Nanobody variants against a YdhG-like domain-containing protein

The target was a YdhG-like domain-containing protein, with this sequence: MNEIDQYIQNYTDEVQNLLKQVRNLIRELAPGAEECLTYGIPTFKTHVKTLVHFGAFKKHLGFYATPSGHEAFADELSKYKQGKGSVQFPLNKPLPFDLIRRMVAFRVNENQARAK

The starting nanobody, numbered sequentially rather than by an antibody scheme, was: QLQLVESGGGLVQAGGSMRLSCAASGSISMLVSGWHRQAPGKQRELVAAIIEDATQYDDSVKGRFTISRDNTKNTVYLQMNSLKVEDTAVYYCARKLDPDADDWDYWGQGTQVTVSS

Predicted starting complex, target first:
Amino acid sequence: MNEIDQYIQNYTDEVQNLLKQVRNLIRELAPGAEECLTYGIPTFKTHVKTLVHFGAFKKHLGFYATPSGHEAFADELSKYKQGKGSVQFPLNKPLPFDLIRRMVAFRVNENQARAK
Amino acid sequence: QLQLVESGGGLVQAGGSMRLSCAASGSISMLVSGWHRQAPGKQRELVAAIIEDATQYDDSVKGRFTISRDNTKNTVYLQMNSLKVEDTAVYYCARKLDPDADDWDYWGQGTQVTVSS
């Protein structure tokens, strides 16, 4: 049982399901990525570099795909609370899994390009 | 740009408690916030970090130190309990925009904590 599994177990069943869906989405796009906790939240790494972080908070899911990742999707992210490399997805609304998938795919390609 | 000001340091006896504060000139809600310390002759080390409500601690301080934040005051705190002489250092607060970055983007000037036996 890895650190992300242990993290997820600390939440209610409803939040666990959402966290598992985000994790499974990332695993699908980055098979073989290293999974760990950084700053106490789920973190995926590819090519020794951070791919994304995410975590459940009281009222939102925090998603962190680096400044370049968030800039690439700035128009679609404009309706959410966000920082330079972070965005809050409200838990009282459906998570934008298609957007999350595309951001993760972008980061996968970015890390792969840097490794070459 | 973002300015960070530490306060709350000073002299304390071993076994005692102290709370450090780091006031920021702007919003901290979406940034990684951290406390570092540098003992004389040592490299600066990360002691605690917080992103939103998620926290991370160096093993040497787990169970004794607590990082927290108040976004309405743009302030991050470090509650230090059961202090040891080994905790003596200059404590710096820091912020970074990218959790992935090795370097921290903003630093305070530091506050001295001295733990006497």
């Amino acid at each position: 049982m890895n650190e992300i599994d242990q993290y997820i177990q600390n939440y209610t069943d409803e939040v666990q399901n959402l966290l598992k869906q985000v994790r499974n989405l990332i695993r699908e796009l980055a098979p073989g990525a290293e999974e760990c906790l950084t700053y106490g939240i789920p973190t995926f790494k590819t090519h020794v570099k951070t791919l994304v972080h995410f975590g459940a908070f009281k009222k939102h899911l925090g998603f962190y795909a680096t400044p370049s990742g968030h800039e690439a999707f700035a128009d679609e992210l404009s309706k959410y609370k966000q920082g330079k490399g972070s965005v809050q997805f409200p838990l009282n609304k459906p998570l934008p899994f298609d957007l999350i998938r595309r951001m993760v795919a972008f980061r996968v390609n970015e890390n792969q390009a840097r490794a070459k | 740009q973002l300015q960070l000001v530490e306060s709350g340091g000073g002299l304390v006896q071993a076994g005692g408690s102290m709370r450090l504060s780091c006031a920021a000139s702007g919003s901290i809600s979406m940034l990684v916030s951290g406390w570092h310390r540098q003992a004389p002759g040592k490299q600066r080390e990360l002691v605690a970090a917080i992103i939103e409500d998620a926290t991370q601690y160096d093993d040497s301080v787990k169970g004794r130190f607590t990082i927290s934040r108040d976004n309405t005051k743009n302030t991050v705190y470090l509650q230090m309990n059961s202090l040891k002489v080994e905790d003596t250092a200059v404590y710096y607060c820091a912020r970074k925009l990218d959790p992935d970055a090795d370097d921290w983007d903003y630093w305070g000037q530091g506050t001295q904590v001295t733990v006497s036996s």

All structures and binding effects described here came from computation, not from measurement.

The first design carried V32M, in CDR1, and predicted binding was reduced relative to the starting nanobody, our initial reference. Val32 had rested against the target's Tyr39. The variant could not be placed reliably on the target, so we can only infer that the longer methionine fitted poorly beside that ring.

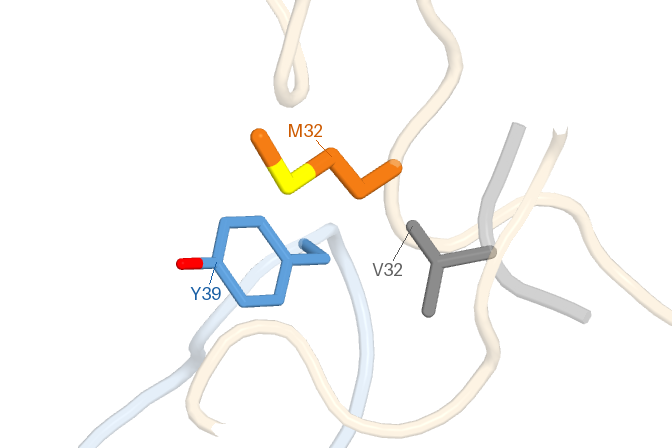
V32M beside target Tyr39, with the old side chain in gray, the new one in orange and the target in blue. Dashes in these pictures mark polar contacts in a single prediction; a bond that most other predictions lack is treated as absent in the text.

Next came A54V, in CDR2, which gave a poorer predicted binder. Ala54 had touched Phe57, on a strand of the target. No trustworthy complex emerged with valine, whose extra methyl groups may have needed more room than this spot offered.

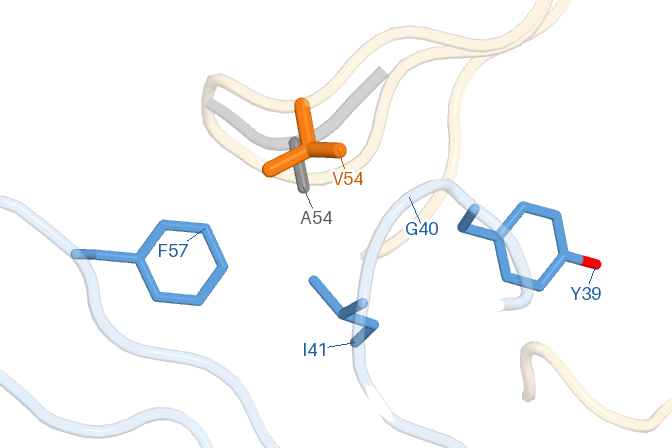
A54V with target Tyr39, Gly40, Ile41 and Phe57.

Pairing I51T in CDR2 with P99A in CDR3 was predicted to diminish binding. Both original residues had lain against the target's Tyr64, and the backbone of Pro99 had hydrogen-bonded to its Tyr39. The new arrangement was uncertain. Both mutations removed nonpolar surface that could cover an aromatic ring, but their effects could not be separated.

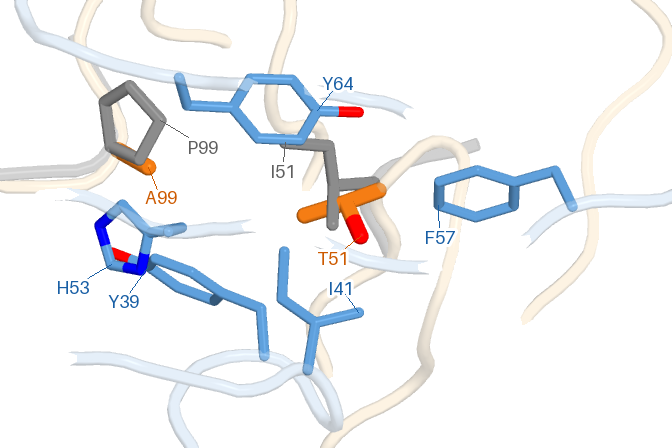
I51T and P99A, overlaid on the reference pose, near target Tyr39, Ile41, His53 and Tyr64.

For M30G with E52G, the predicted effect was negative. Met30, in CDR1, had stretched across the target's Gly83, Ser86 and Gln88. Glu52, in CDR2, had leaned on target Phe57 while hydrogen-bonding to His60 and Tyr64. Glycine has no side chain for either job and also loosens loops, which might explain why no convincing binding mode appeared.

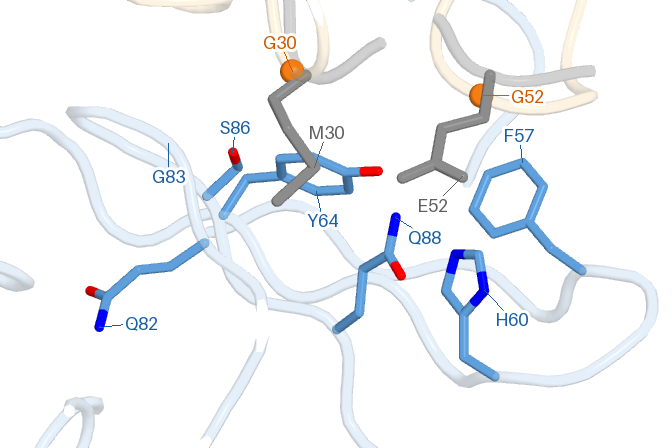
M30G and E52G, superimposed on the reference pose, with target Phe57, His60, Tyr64, Gly83, Ser86 and Gln88.

The same positions then received leucines, M30L and E52L, and this pair was expected to reduce affinity. Leucine keeps some bulk, but cannot make the hydrogen bonds that Glu52 had offered the target's His60 and Tyr64. With no dependable geometry and both mutations present, the loss could not be assigned to either one.

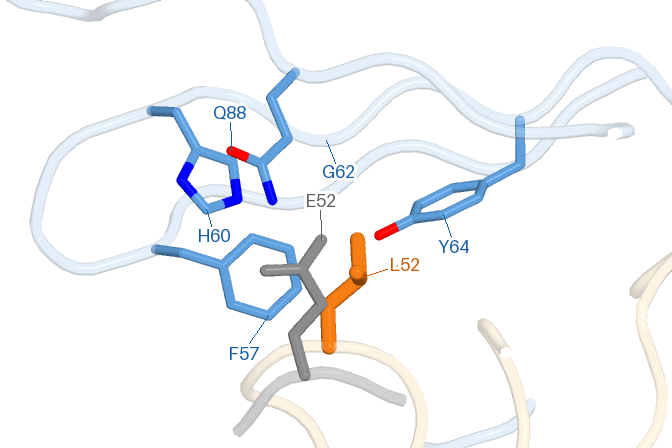
E52L, laid onto the reference pose, among target Phe57, His60, Tyr64 and Gln88.

Taken alone, M30L also reduced predicted binding, so it was a liability even with Glu52 intact. Its contacts could not be established. Methionine is slender and flexible, and perhaps followed the target surface around Gly83, Ser86 and Gln88 more easily than a branched leucine could.

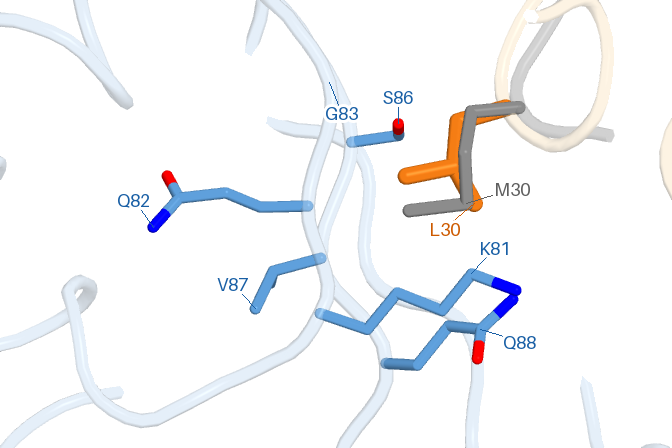
M30L with target Lys81, Gln82, Gly83, Ser86 and Gln88.

Combining D53Y in CDR2 with D98G in CDR3 produced a poorer predicted binder. Asp53 had only grazed the target's Phe57, whereas Asp98 had sat against Pro67, in a target helix. Added bulk at one site or a missing side chain at the other could have been responsible, but the modelled complex was too uncertain to say.

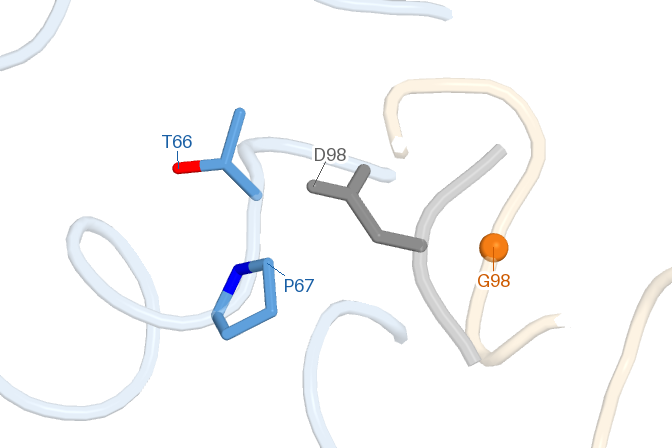
D98G next to target Thr66 and Pro67.

With A54Y, the predicted effect was negative. A tyrosine might in principle have stacked on the target's Phe57, where alanine had rested, but no reliable structure supported that. Since valine had also fared worse, position 54 seemed to prefer a small side chain.

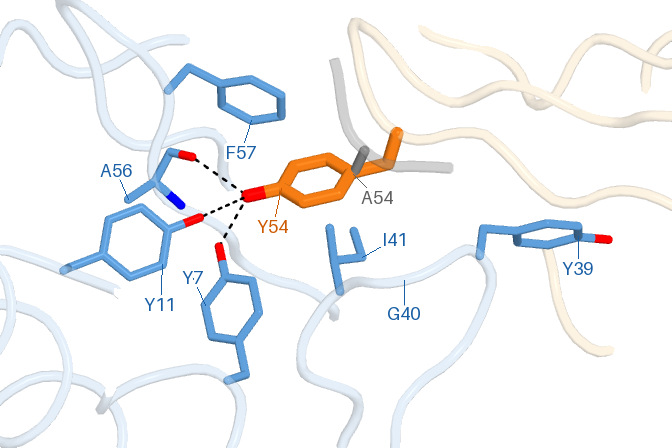
A54Y surrounded by target Tyr7, Tyr11, Tyr39, Gly40, Ile41 and Phe57.

The CDR2 mutation Q56T was predicted to diminish binding. Gln56 had both pressed against the target's Tyr39 and hydrogen-bonded to its backbone. Threonine is polar too, but was probably too short to span that distance, although the variant's placement remained unresolved.

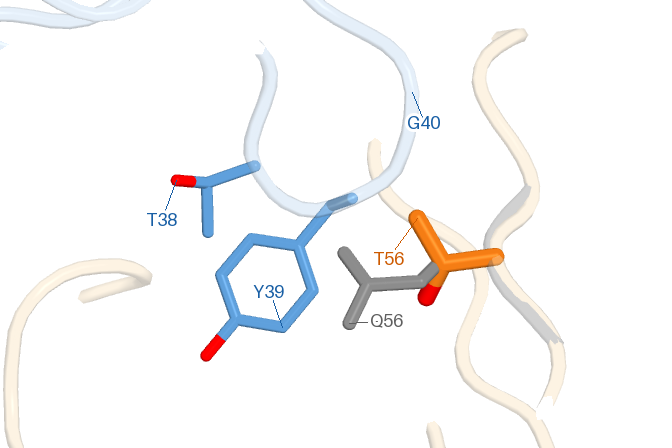
Q56T, overlaid on the reference pose, beside target Thr38, Tyr39 and Gly40.

The design with E52F was a poorer predicted binder, leaving the starting nanobody as the reference. There was no credible model of its interface. Phenylalanine might seem a natural partner for the target's Phe57, His60 and Tyr64, yet it lacks glutamate's hydrogen-bonding oxygens, and these aromatic neighbours apparently did not make up the difference.

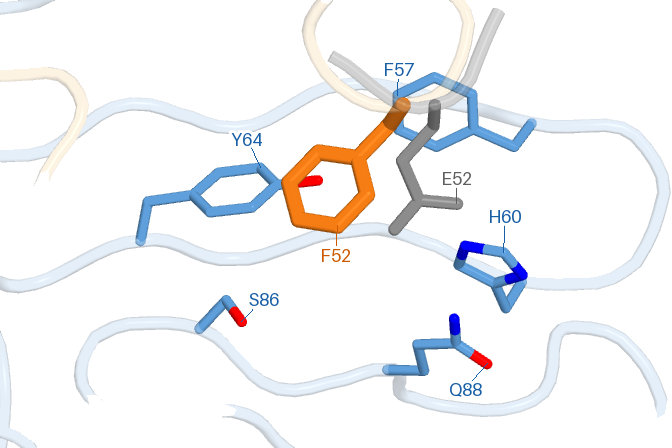
E52F, superimposed on the reference pose, with target Phe57, His60, Tyr64 and Gln88.

Then came D100S, in CDR3, and predicted binding was improved. Asp100 had lain against the target's Thr50 and Thr66. Serine kept the Thr50 contact, gave up Thr66 and formed a hydrogen bond to His53, on a target strand. A small neutral hydroxyl plausibly suited this site better than a carboxylate, which is costly to strip of water. This design became the reference.

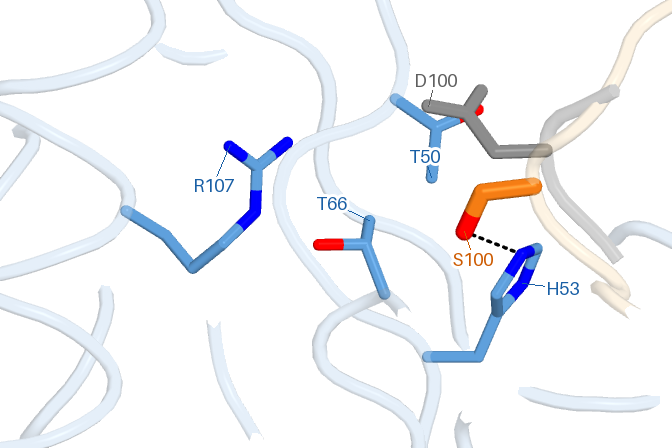
D100S with target Thr50, His53, Thr66 and Arg107.

On that background, E52L was expected to reduce affinity sharply. In the new reference, Glu52 had touched the target's Phe57 and hydrogen-bonded to Gln88, while the leucine variant had no well-defined position on the target. Here the mutation stood alone, and together with the phenylalanine result it suggested that nonpolar bulk could not replace glutamate's polar tip.

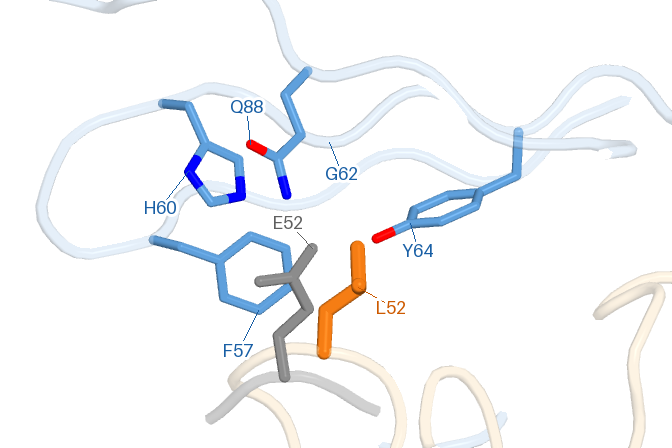
E52L, laid onto the reference pose, near target Phe57, His60, Gly62, Tyr64 and Gln88.

In CDR3, P99V was predicted to boost binding greatly. Valine met the same target residues as proline, namely Tyr39, His53 and Tyr64, and the backbone hydrogen bond to Tyr39 actually disappeared. The new contacts lay elsewhere in the loop, where the binder's Leu97 reached target Lys84 and its Trp104 reached target Tyr39. Releasing proline's backbone constraint may have let CDR3 settle differently while valine preserved a nonpolar surface among the rings. The earlier alanine would have offered less surface, though it was only tested alongside I51T. The reference now carried D100S and P99V.

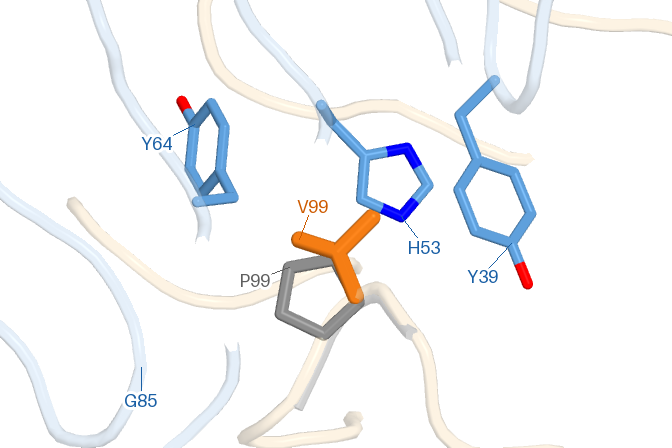
P99V among target Tyr39, His53, Tyr64 and Gly85.

Nearby, L97S left predicted binding essentially unchanged, and the reference was kept. Where leucine had rested on the target's Lys84, serine merely brushed Lys84 and Gly85. The binder's Met30 also lost touch with target Lys81, Gln82 and Gly83, while its Leu31 gained contact with target Tyr64. These shifts may have offset one another, or the lost contacts may have mattered little.

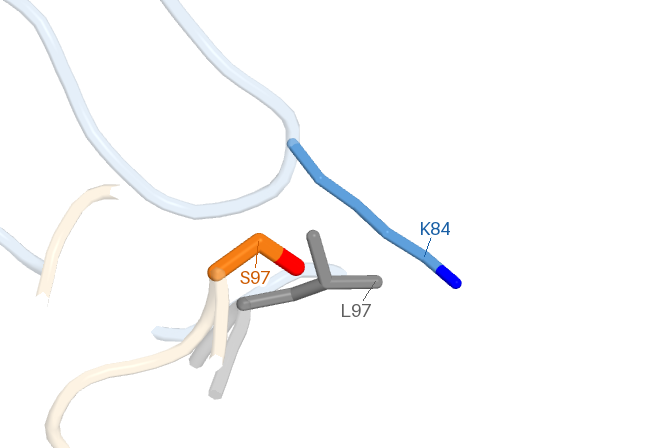
L97S beside target Lys84.

M30G, this time by itself, reduced predicted binding. Methionine had covered the target loop at Lys81, Gln82 and Gly83 as well as the strand residues Ser86 and Gln88, whereas glycine scarcely reached Ser86. The hydrogen bond from binder Glu52 to target His60 vanished too, as did the contact of binder Leu97 with target Lys84. The long side chain may therefore have helped to seat the neighbouring loops.

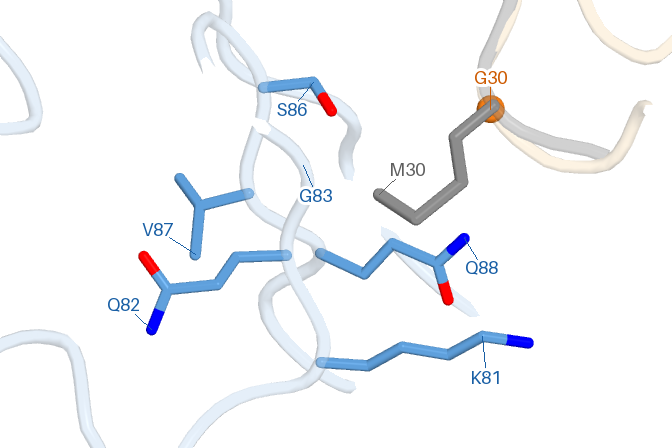
M30G facing target Lys81, Gln82, Gly83, Ser86 and Gln88.

For S100H, the predicted effect was strongly negative. Histidine retained serine's contact with target Thr50 and a hydrogen bond to His53, and added packing against His53, Tyr64, Ala65 and Thr66. However, the binder's Trp104 came away from target Tyr39. The contacts alone did not explain so large a drop, but the ring may have crowded the site and displaced CDR3. Touching more of the target was no guarantee of a better design.

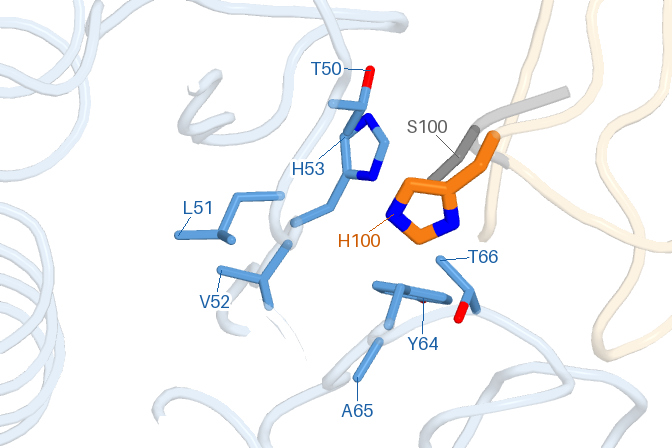
S100H with target Thr50, His53, Tyr64, Ala65 and Thr66.

Also in CDR3, K96L gave a much poorer predicted binder. Lys96 had both lain against the target's Tyr39 and hydrogen-bonded to it, and leucine preserved only the packing. The binder's Met30 also withdrew from target Lys81, Gln82 and Gly83. Because that same withdrawal had been tolerated with L97S, the loss of lysine's amino group and its hydrogen bond was the likelier cause.

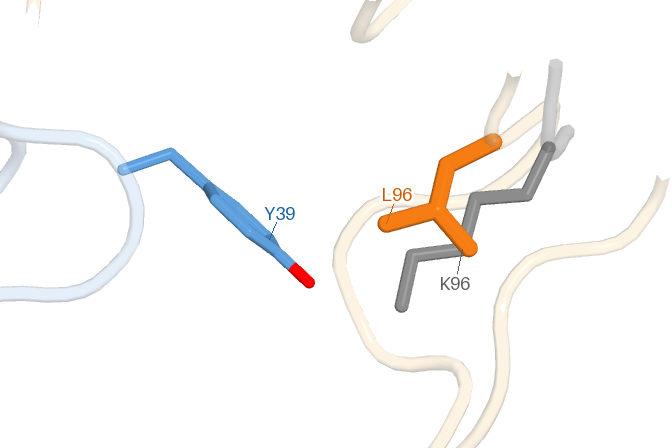
K96L next to target Tyr39.

With L31D in CDR1 and I51L in CDR2 together, predicted binding was improved, and both were carried into the reference. Neither leucine nor aspartate at position 31 made a lasting contact with the target. Leu51 sat against target Ile41 and Tyr64, just as isoleucine had, and the binder's Asp98 gained contact with the oppositely charged target Lys84. Leucine may have fitted that nonpolar patch better, or aspartate may have suited a position outside the interface, but neither mutation was tested alone.

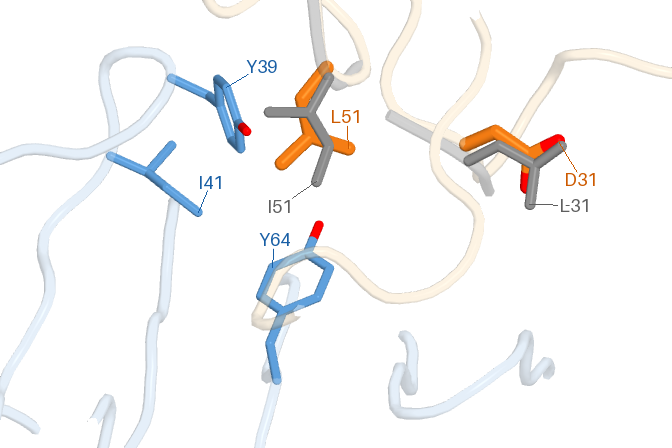
L31D and I51L with target Tyr39, Ile41 and Tyr64.

That design, carrying L31D, I51L, P99V and D100S, ranked best overall. It was a far better predicted binder than the starting nanobody, and its interface was modelled with confidence. Its sequence was: QLQLVESGGGLVQAGGSMRLSCAASGSISMDVSGWHRQAPGKQRELVAAILEDATQYDDSVKGRFTISRDNTKNTVYLQMNSLKVEDTAVYYCARKLDVSADDWDYWGQGTQVTVSS

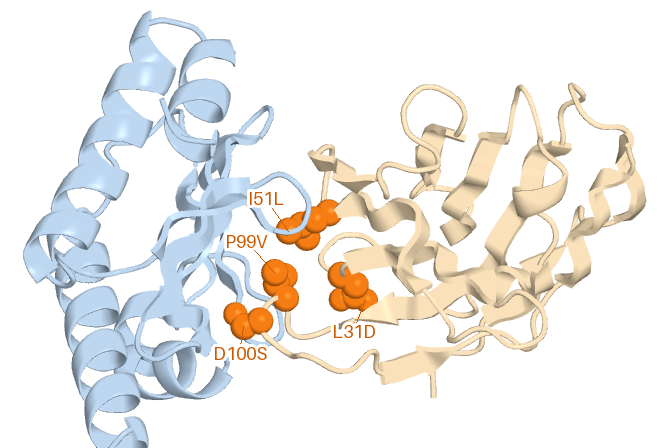
The whole final complex, with the target in pale blue, the binder in pale orange and the side chains that differ from the start as orange spheres.

So what did this target want from a binder? The predictions favored surrounding its loop residue Tyr39 with the binder's Val32, Ala49, Val99 and Trp104, while the long polar side chains of Gln56 and Lys96 supplied hydrogen bonds. They favored branched nonpolar residues against target Tyr64, with valine preferred to proline at binder position 99, and leucine or isoleucine at 51. They also favored a flexible methionine at 30 along the target stretch from Lys81 to Gln88, a glutamate at 52 to hydrogen-bond with target His60 and Gln88, and a small neutral serine at 100 facing target His53.

Binder position 97 tolerated serine, but the other positions tested alone were less forgiving. The predictions argued against larger side chains at 32 and 54, histidine at 100, shorter side chains at 30 and 56, and especially against trading the hydrogen-bonding groups of Glu52 or Lys96 for purely nonpolar ones.